An arginine sits on a β-strand of the Arm DNA-binding domain-containing protein from Bacteroidales, offering both a charged tip to pair with and a long hydrocarbon stem to lean against. Nearby strands carry a leucine and a tyrosine, and the surrounding loops are dotted with lysines. This site was the target for a ranked series of variants of a 76-residue minibinder.

Target sequence: MKNEKSTFSVLFYLKKDKMKKNGLVPIHARITINGKQTQFNTKLEVFETNWKSGRAIGKSMEIQRLNSMLDDIKANIRSHFHNQLMRDSYVTPESVKNALLGKEEEANTRALKKFPCSFLKN

Starting binder sequence: SPDEGIDIDEQIFRALFRGDVARLRRLKRKYMAKGKTFKEFVDMVEAAVAQDEEGLLVAAAEYLKELLAEYAALQQ

A model of the two together, with the target as the first chain:
């Protein structure tokens, strides 16, 4: 039976303990599915003063671009979630994260290692 | 608990998504003992609730109301 009752959530937050010397703070994403959770570094950064409740705030084009990239990441995560749920009737945060970051392909191509598998790129 | 070796922010997010308010109260004290402010803790809870598009964080949302009332009382 398909998992019609699966719950799904994405949260963007700052890893303030990892603030760089120039004041930029890494943005992490947290994926929650059916009470299980994982997280990863988006490779995006922002000043704390330009961040509120999961969004970049400010008037500059850089801020607008940052929010667009966050929207894209969330949409990609959601797409992987739905595709896996539909195909396998089962999905975990780790399987979604691995698909997003290419780790499933990395495992499948281990014998053919030619390049590092890419993280999500901006 | 096995959570003791895990980043305090991670422990808070786990408690938020589990709806474990008792643990959140203990984590608030621990968070502030590490030199963080009450406002910073409230902001973390608020950010999680604000991004909760599917309404999964019912207990956390109720706890946030308590935190906001406490914070407002301190500001007079």

All structures and outcomes here were predicted by models, and none was tested experimentally.

In the starting design, the binder's first helix laid E10, F13 and F17 across the target's strands, around that arginine, R30. Its third helix contributed E46, A47 and Q51, while its loop residues D7 and E53 reached basic side chains. Each candidate was made from, and compared with, the best design so far, called the baseline.

## Candidate 1: R14Q + F17Y + K36T

As a result of R14Q + F17Y + K36T, predicted affinity toward the target dropped. In the baseline, binder R14 sat near the like-charged target R30, F17 rested against target L11, T32 and Q37, and the binder's loop residue K36 had no lasting partner. The variant could not be placed reliably on the target, so none of the three mutations could be singled out. The starting design remained the baseline.

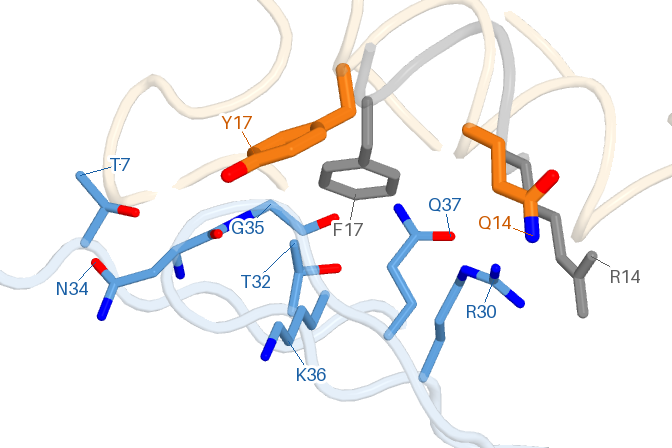
F17Y and R14Q, overlaid on the baseline pose near target R30, T32 and Q37, with old side chains in gray, new ones in orange and target residues in blue. Dashes in these pictures mark polar contacts in a single prediction; the text goes by what most predictions agree on, which may be fewer bonds.

## Candidate 2: E10Y

When E10Y was put into the binder, computed affinity for the target fell. E10, on the first helix, had formed a salt bridge with target R30, and with tyrosine there no convincing complex emerged. A neutral, bulky ring probably could not stand in for the charge pairing.

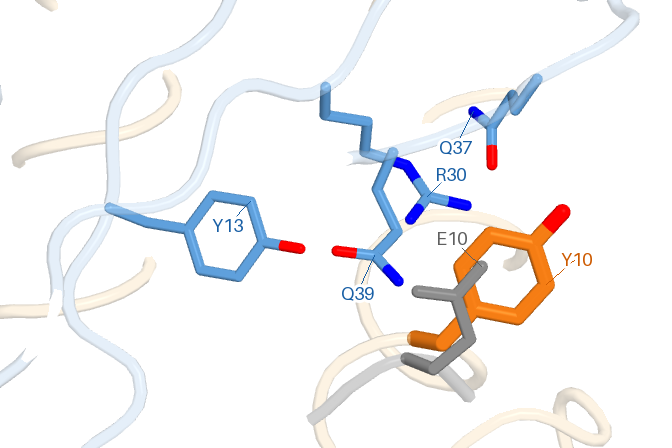
E10Y, overlaid on the baseline pose beside target Y13, R30, Q37 and Q39.

## Candidate 3: E54L

Introduced into the baseline, E54L produced a loss in predicted binding. The binder's loop residue E54 had only grazed target F8, yet the leucine variant had no well-defined docking position. So faint a contact did not explain the loss.

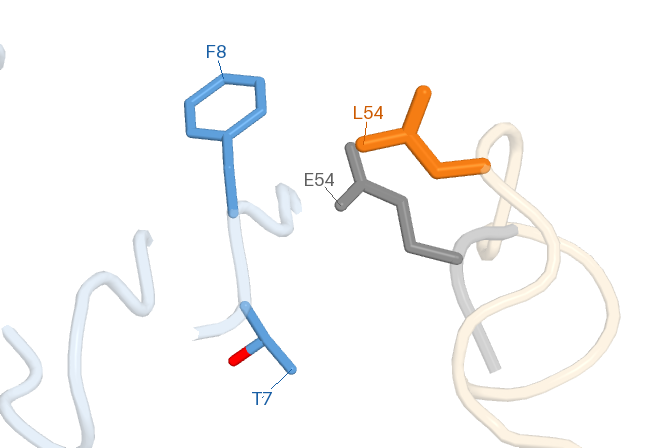
E54L next to target T7 and F8.

## Candidate 4: A47Q

The calculations indicated that A47Q disfavored complex formation. A47, on the binder's third helix, had nestled against S53 in a target loop, and the glutamine variant's placement was uncertain. A spot that suited a methyl group may have had too little room for a longer side chain.

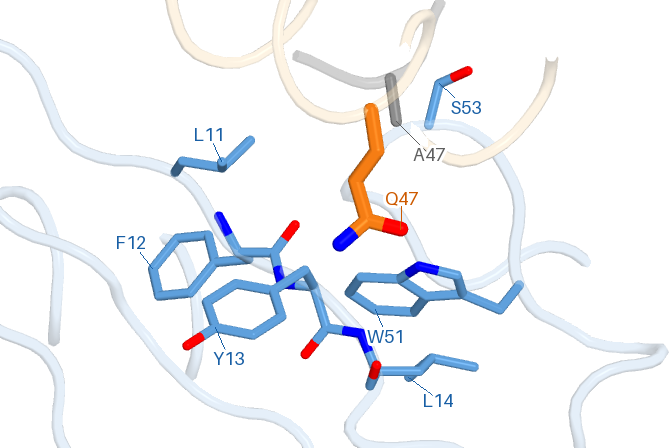
A47Q, overlaid on the baseline pose near target L11, F12, Y13 and S53.

## Candidate 5: E53W

On this prediction, E53W made binding weaker. From a binder loop, E53 had formed salt bridges with K74 and R78 on a target helix. Tryptophan offered those residues bulk without any opposing charge, a likely reason the model found no dependable way to seat the binder.

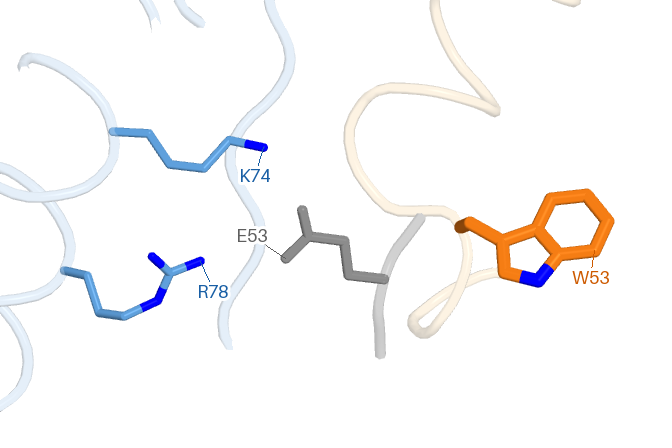
E53W, overlaid on the baseline pose beside target K74 and R78.

## Candidate 6: F13S

Once F13S was introduced, the modelled interaction with the target weakened. The ring of binder F13 had lain against target L11, Y13 and R30 on the face of the strands. Small, polar serine presumably left that patch uncovered, and no clear binding arrangement remained.

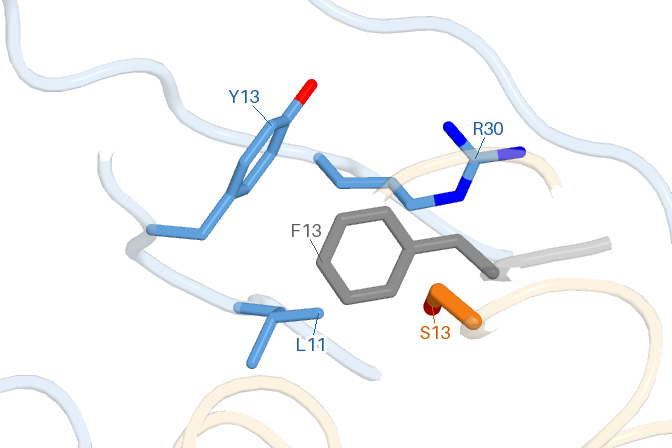
F13S, overlaid on the baseline pose against target L11, Y13 and R30.

## Candidate 7: E46D

As a result of E46D, predicted affinity was essentially neither gained nor lost. E46, on the binder's third helix, had made a salt bridge with target K52, whereas the shorter aspartate merely brushed target S53. That bridge apparently mattered little in this design, at least while the position stayed negative. The mutation was not carried forward.

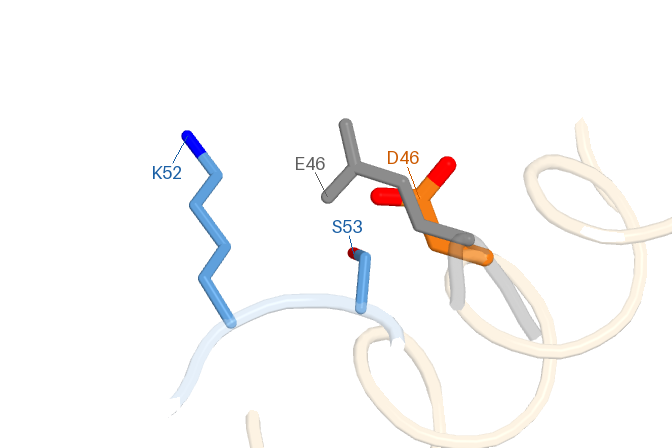
E46D near target K52 and S53.

## Candidate 8: F17T + A47L + A48I

When F17T + A47L + A48I went into the binder, expected affinity fell. Binder F17 had covered target L11, T32 and Q37, A47 had touched target S53, and A48 had just reached target L11. The variant's contacts could not be read with confidence. Enlarging two inward-facing alanines may have crowded the interface, but that effect could not be separated from the change at position 17.

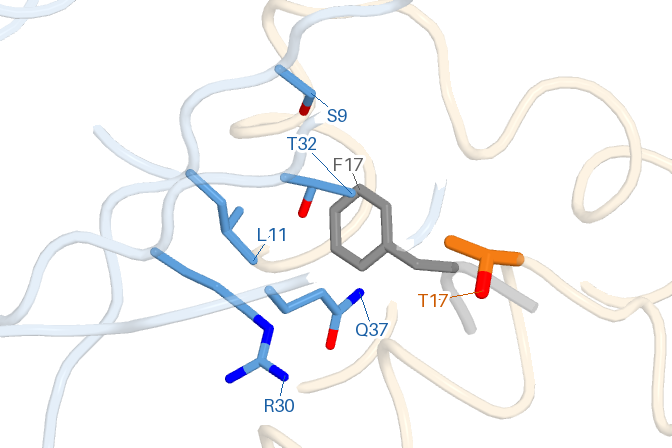
F17T, overlaid on the baseline pose near target L11, R30, T32 and Q37.

## Candidate 9: D7E + F17M + K36D

Introduced together into the baseline, D7E + F17M + K36D produced a loss in computed binding. Binder D7 had paired with target K15 while lying near the like-charged target D17. The mutations lengthened that acid, replaced the binder's F17 ring with a flexible chain and reversed the charge of its unengaged K36. The resulting complex was too uncertain to show which mattered, and the starting design was still the baseline.

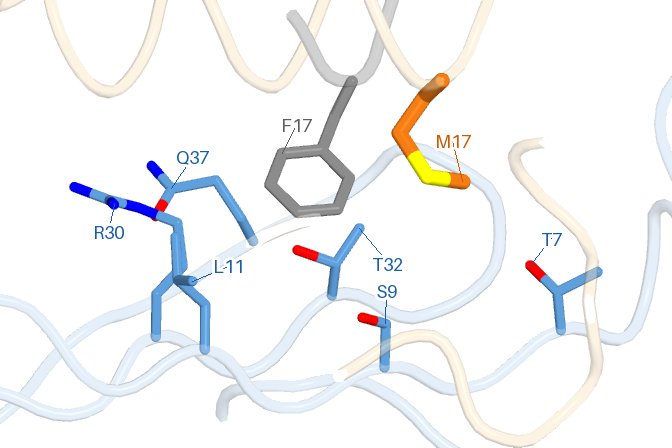
F17M near target L11, R30, T32 and Q37.

## Candidate 10: E40D

The calculations indicated that E40D strongly favored complex formation. On the binder's third helix, E40 had sat near target E48, acid facing acid, with no salt bridge to compensate. D40 was still close to E48 but also paired with target K16. Salt bridges appeared elsewhere too, from binder D43 to target K16 and from binder D9 to target K15.

Aspartate keeps glutamate's charge on a chain one methylene shorter. That trim may have let the binder's acids settle more closely against this lysine-bearing target loop. The E40D variant became the baseline.

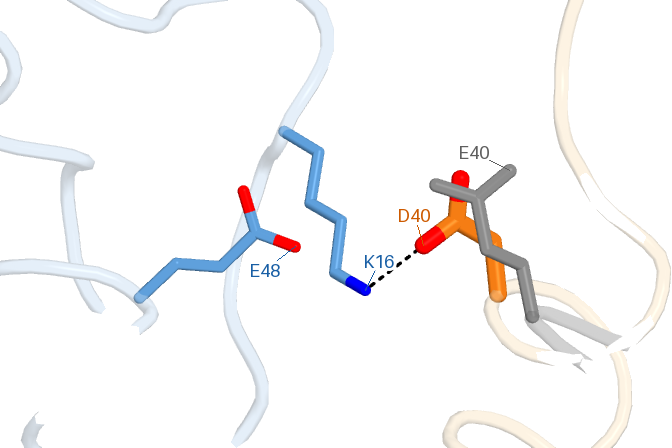
E40D with target K16 and E48.

## Candidate 11: E54N

By this prediction, E54N left binding weaker. In the new baseline, binder E54 lay against target F8 and hydrogen-bonded to its backbone. Asparagine lost the hydrogen bond and kept only a glancing contact, perhaps because its shorter side chain could not reach.

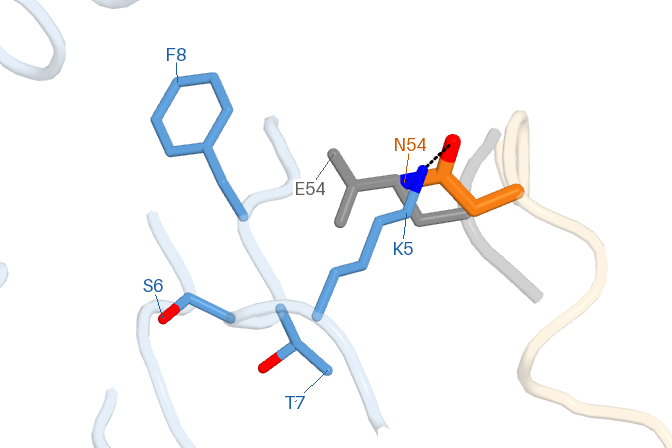
E54N beside target K5, S6, T7 and F8.

## Candidate 12: E54F

Once E54F was introduced, the predicted interaction weakened. A phenylalanine side chain cannot make the hydrogen bond that glutamate had made to the backbone of target F8. Its ring hardly met F8 either, so it seemed to offer no aromatic packing in return. The baseline kept E54.

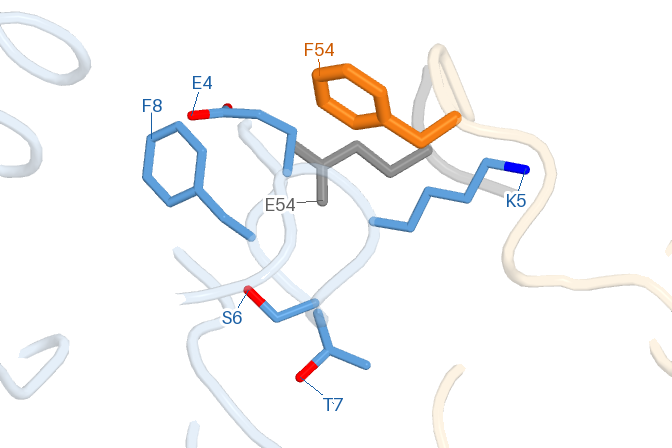
E54F beside the target stretch from E4 to F8.

## Candidate 13: I6L + R14N + E54N

As a result of I6L + R14N + E54N, the binder gained predicted affinity. Its loop position 6 had no persistent target contact as either isoleucine or leucine. On the first helix, R14 had by now only skimmed target Q37, whereas N14 hydrogen-bonded to target R30. N54 again gave up the backbone hydrogen bond to target F8. Elsewhere, binder E10 gained a hydrogen bond to target Y13 and contact with target Q39, and binder E46 recovered its salt bridge to target K52.

Since E54N alone had been unfavorable, R14N was a plausible source of the gain: it replaced a positive charge near the target's arginine with a hydrogen-bond acceptor. No variant isolated it, however. All three mutations joined E40D in the baseline.

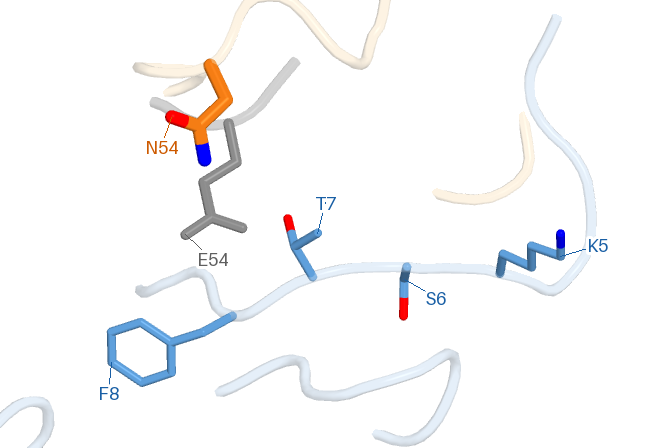
E54N with target K5, S6, T7 and F8.

## Candidate 14: Q51T

When Q51T was put into the binder, computed affinity fell sharply. Q51, on the third helix, had fitted against target L11, S53 and G54 while hydrogen-bonding to the backbone of target F12. With threonine, the model could no longer position the binder with any assurance. The short, branched side chain probably could not span the gap to that backbone.

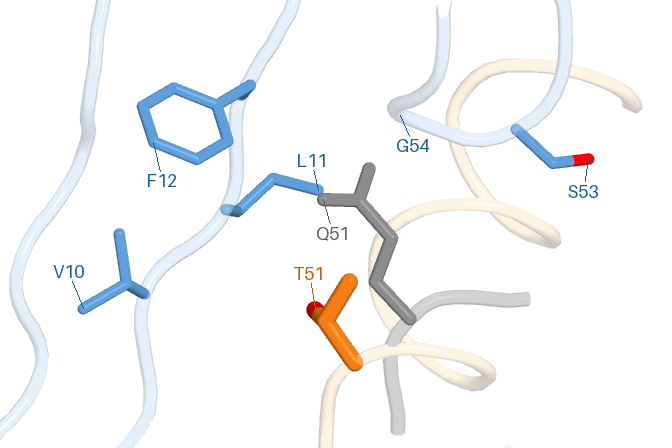
Q51T among target V10, L11, F12, S53 and G54.

## Candidate 15: D7N + F13Y + L57R

Added to the baseline, D7N + F13Y + L57R produced a large loss in predicted binding. D7N removed a charge that had paired with target K15, F13Y put a hydroxyl on the ring lying against target L11, Y13 and R30, and L57R made a previously unengaged loop position positive. Any of these could have been costly at such a basic, closely packed site, but there was no trustworthy complex from which to tell.

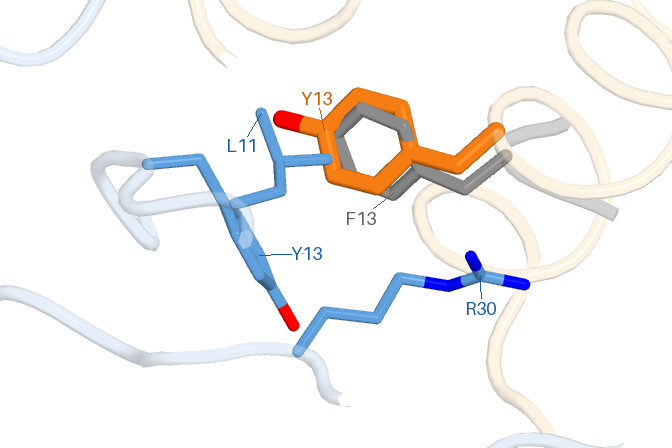
Binder F13Y, overlaid on the baseline pose against target L11, Y13 and R30.

## Candidate 16: Q51Y

The calculations indicated that Q51Y strongly disfavored complex formation. Where glutamine had tucked in beside target L11, S53 and G54 and bonded to the F12 backbone, tyrosine left the binding mode unresolved. Both a smaller and a larger replacement had now fared badly, suggesting that the position depended on glutamine's particular length and amide group.

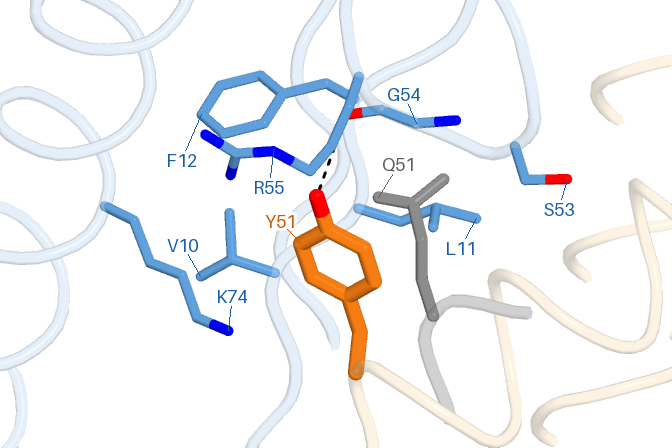
Q51Y among target L11, F12, S53 and G54.

## Candidate 17: F17E

On this prediction, F17E made binding stronger. In the baseline of the time, binder F17 leaned only on target T32, without its original contacts to L11 and Q37. Glutamate preserved the packing against T32, added a hydrogen bond to it and formed a salt bridge with target R30.

A hydroxyl and a positive charge are natural partners for a carboxylate, which likely explained the gain. The earlier tyrosine, threonine and methionine replacements lacked that charge, though each had come with other mutations on a different baseline. F17E was carried forward.

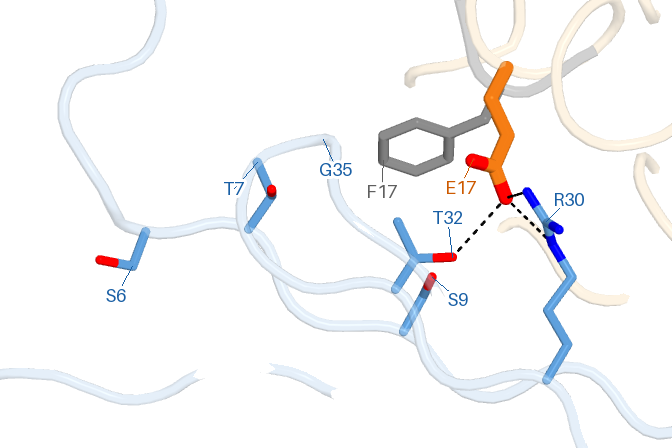
F17E near target S9, R30 and T32.

## Candidate 18: E46R

Once E46R was introduced, the modelled interaction weakened greatly. The salt bridge from binder E46 to target K52 disappeared, and arginine made only passing contact with target S53. Binder A47 came to rest against S53, while binder Q51 lost touch with target G54. Aspartate had given up the same bridge without evident cost in the starting design, so the trouble was probably the arrival of a large positive side chain near a lysine. The baseline kept E46.

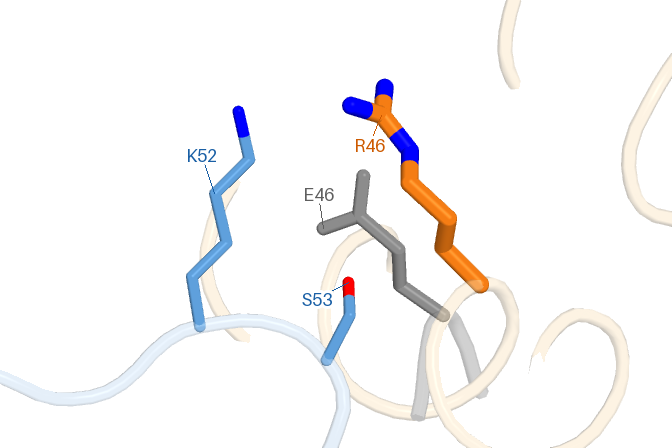
E46R near target K52 and S53.

## The final design and what the target wants

The best design overall was candidate 17, carrying I6L + R14N + F17E + E40D + E54N. It ranked far above the starting design, and its interface was predicted with confidence.

Final binder sequence: SPDEGLDIDEQIFNALERGDVARLRRLKRKYMAKGKTFKDFVDMVEAAVAQDENGLLVAAAEYLKELLAEYAALQQ

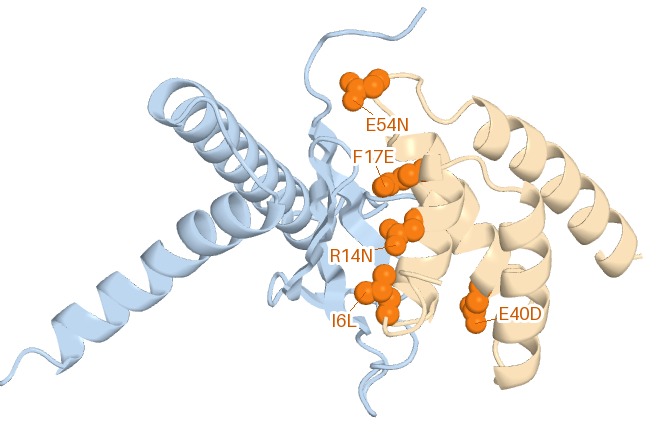
The whole final complex, with the target in pale blue, the binder in pale orange and the side chains that differ from the start as orange spheres.

The predictions favored an acidic binding face built around a small packed center. In that center, binder position 13 was best served by phenylalanine against target L11, Y13 and R30, and position 51 by glutamine reaching the backbone of target F12. Around target R30, they favored glutamates at binder positions 10 and 17, accompanied by a neutral, hydrogen-bonding asparagine at 14.

Farther out, the preferred design met lysines with acids: binder D7 and D9 for target K15, D40 and D43 for target K16, E46 for target K52, and E53 for target K74. Length mattered as well as charge, with aspartate far ahead of glutamate at position 40. At position 54, glutamate beat every single replacement, so the final asparagine was probably a passenger.

The predictions argued against trading the acids at binder positions 10 and 53 for aromatic rings, shrinking F13 to serine, enlarging A47, replacing Q51 or putting a positive charge at position 46.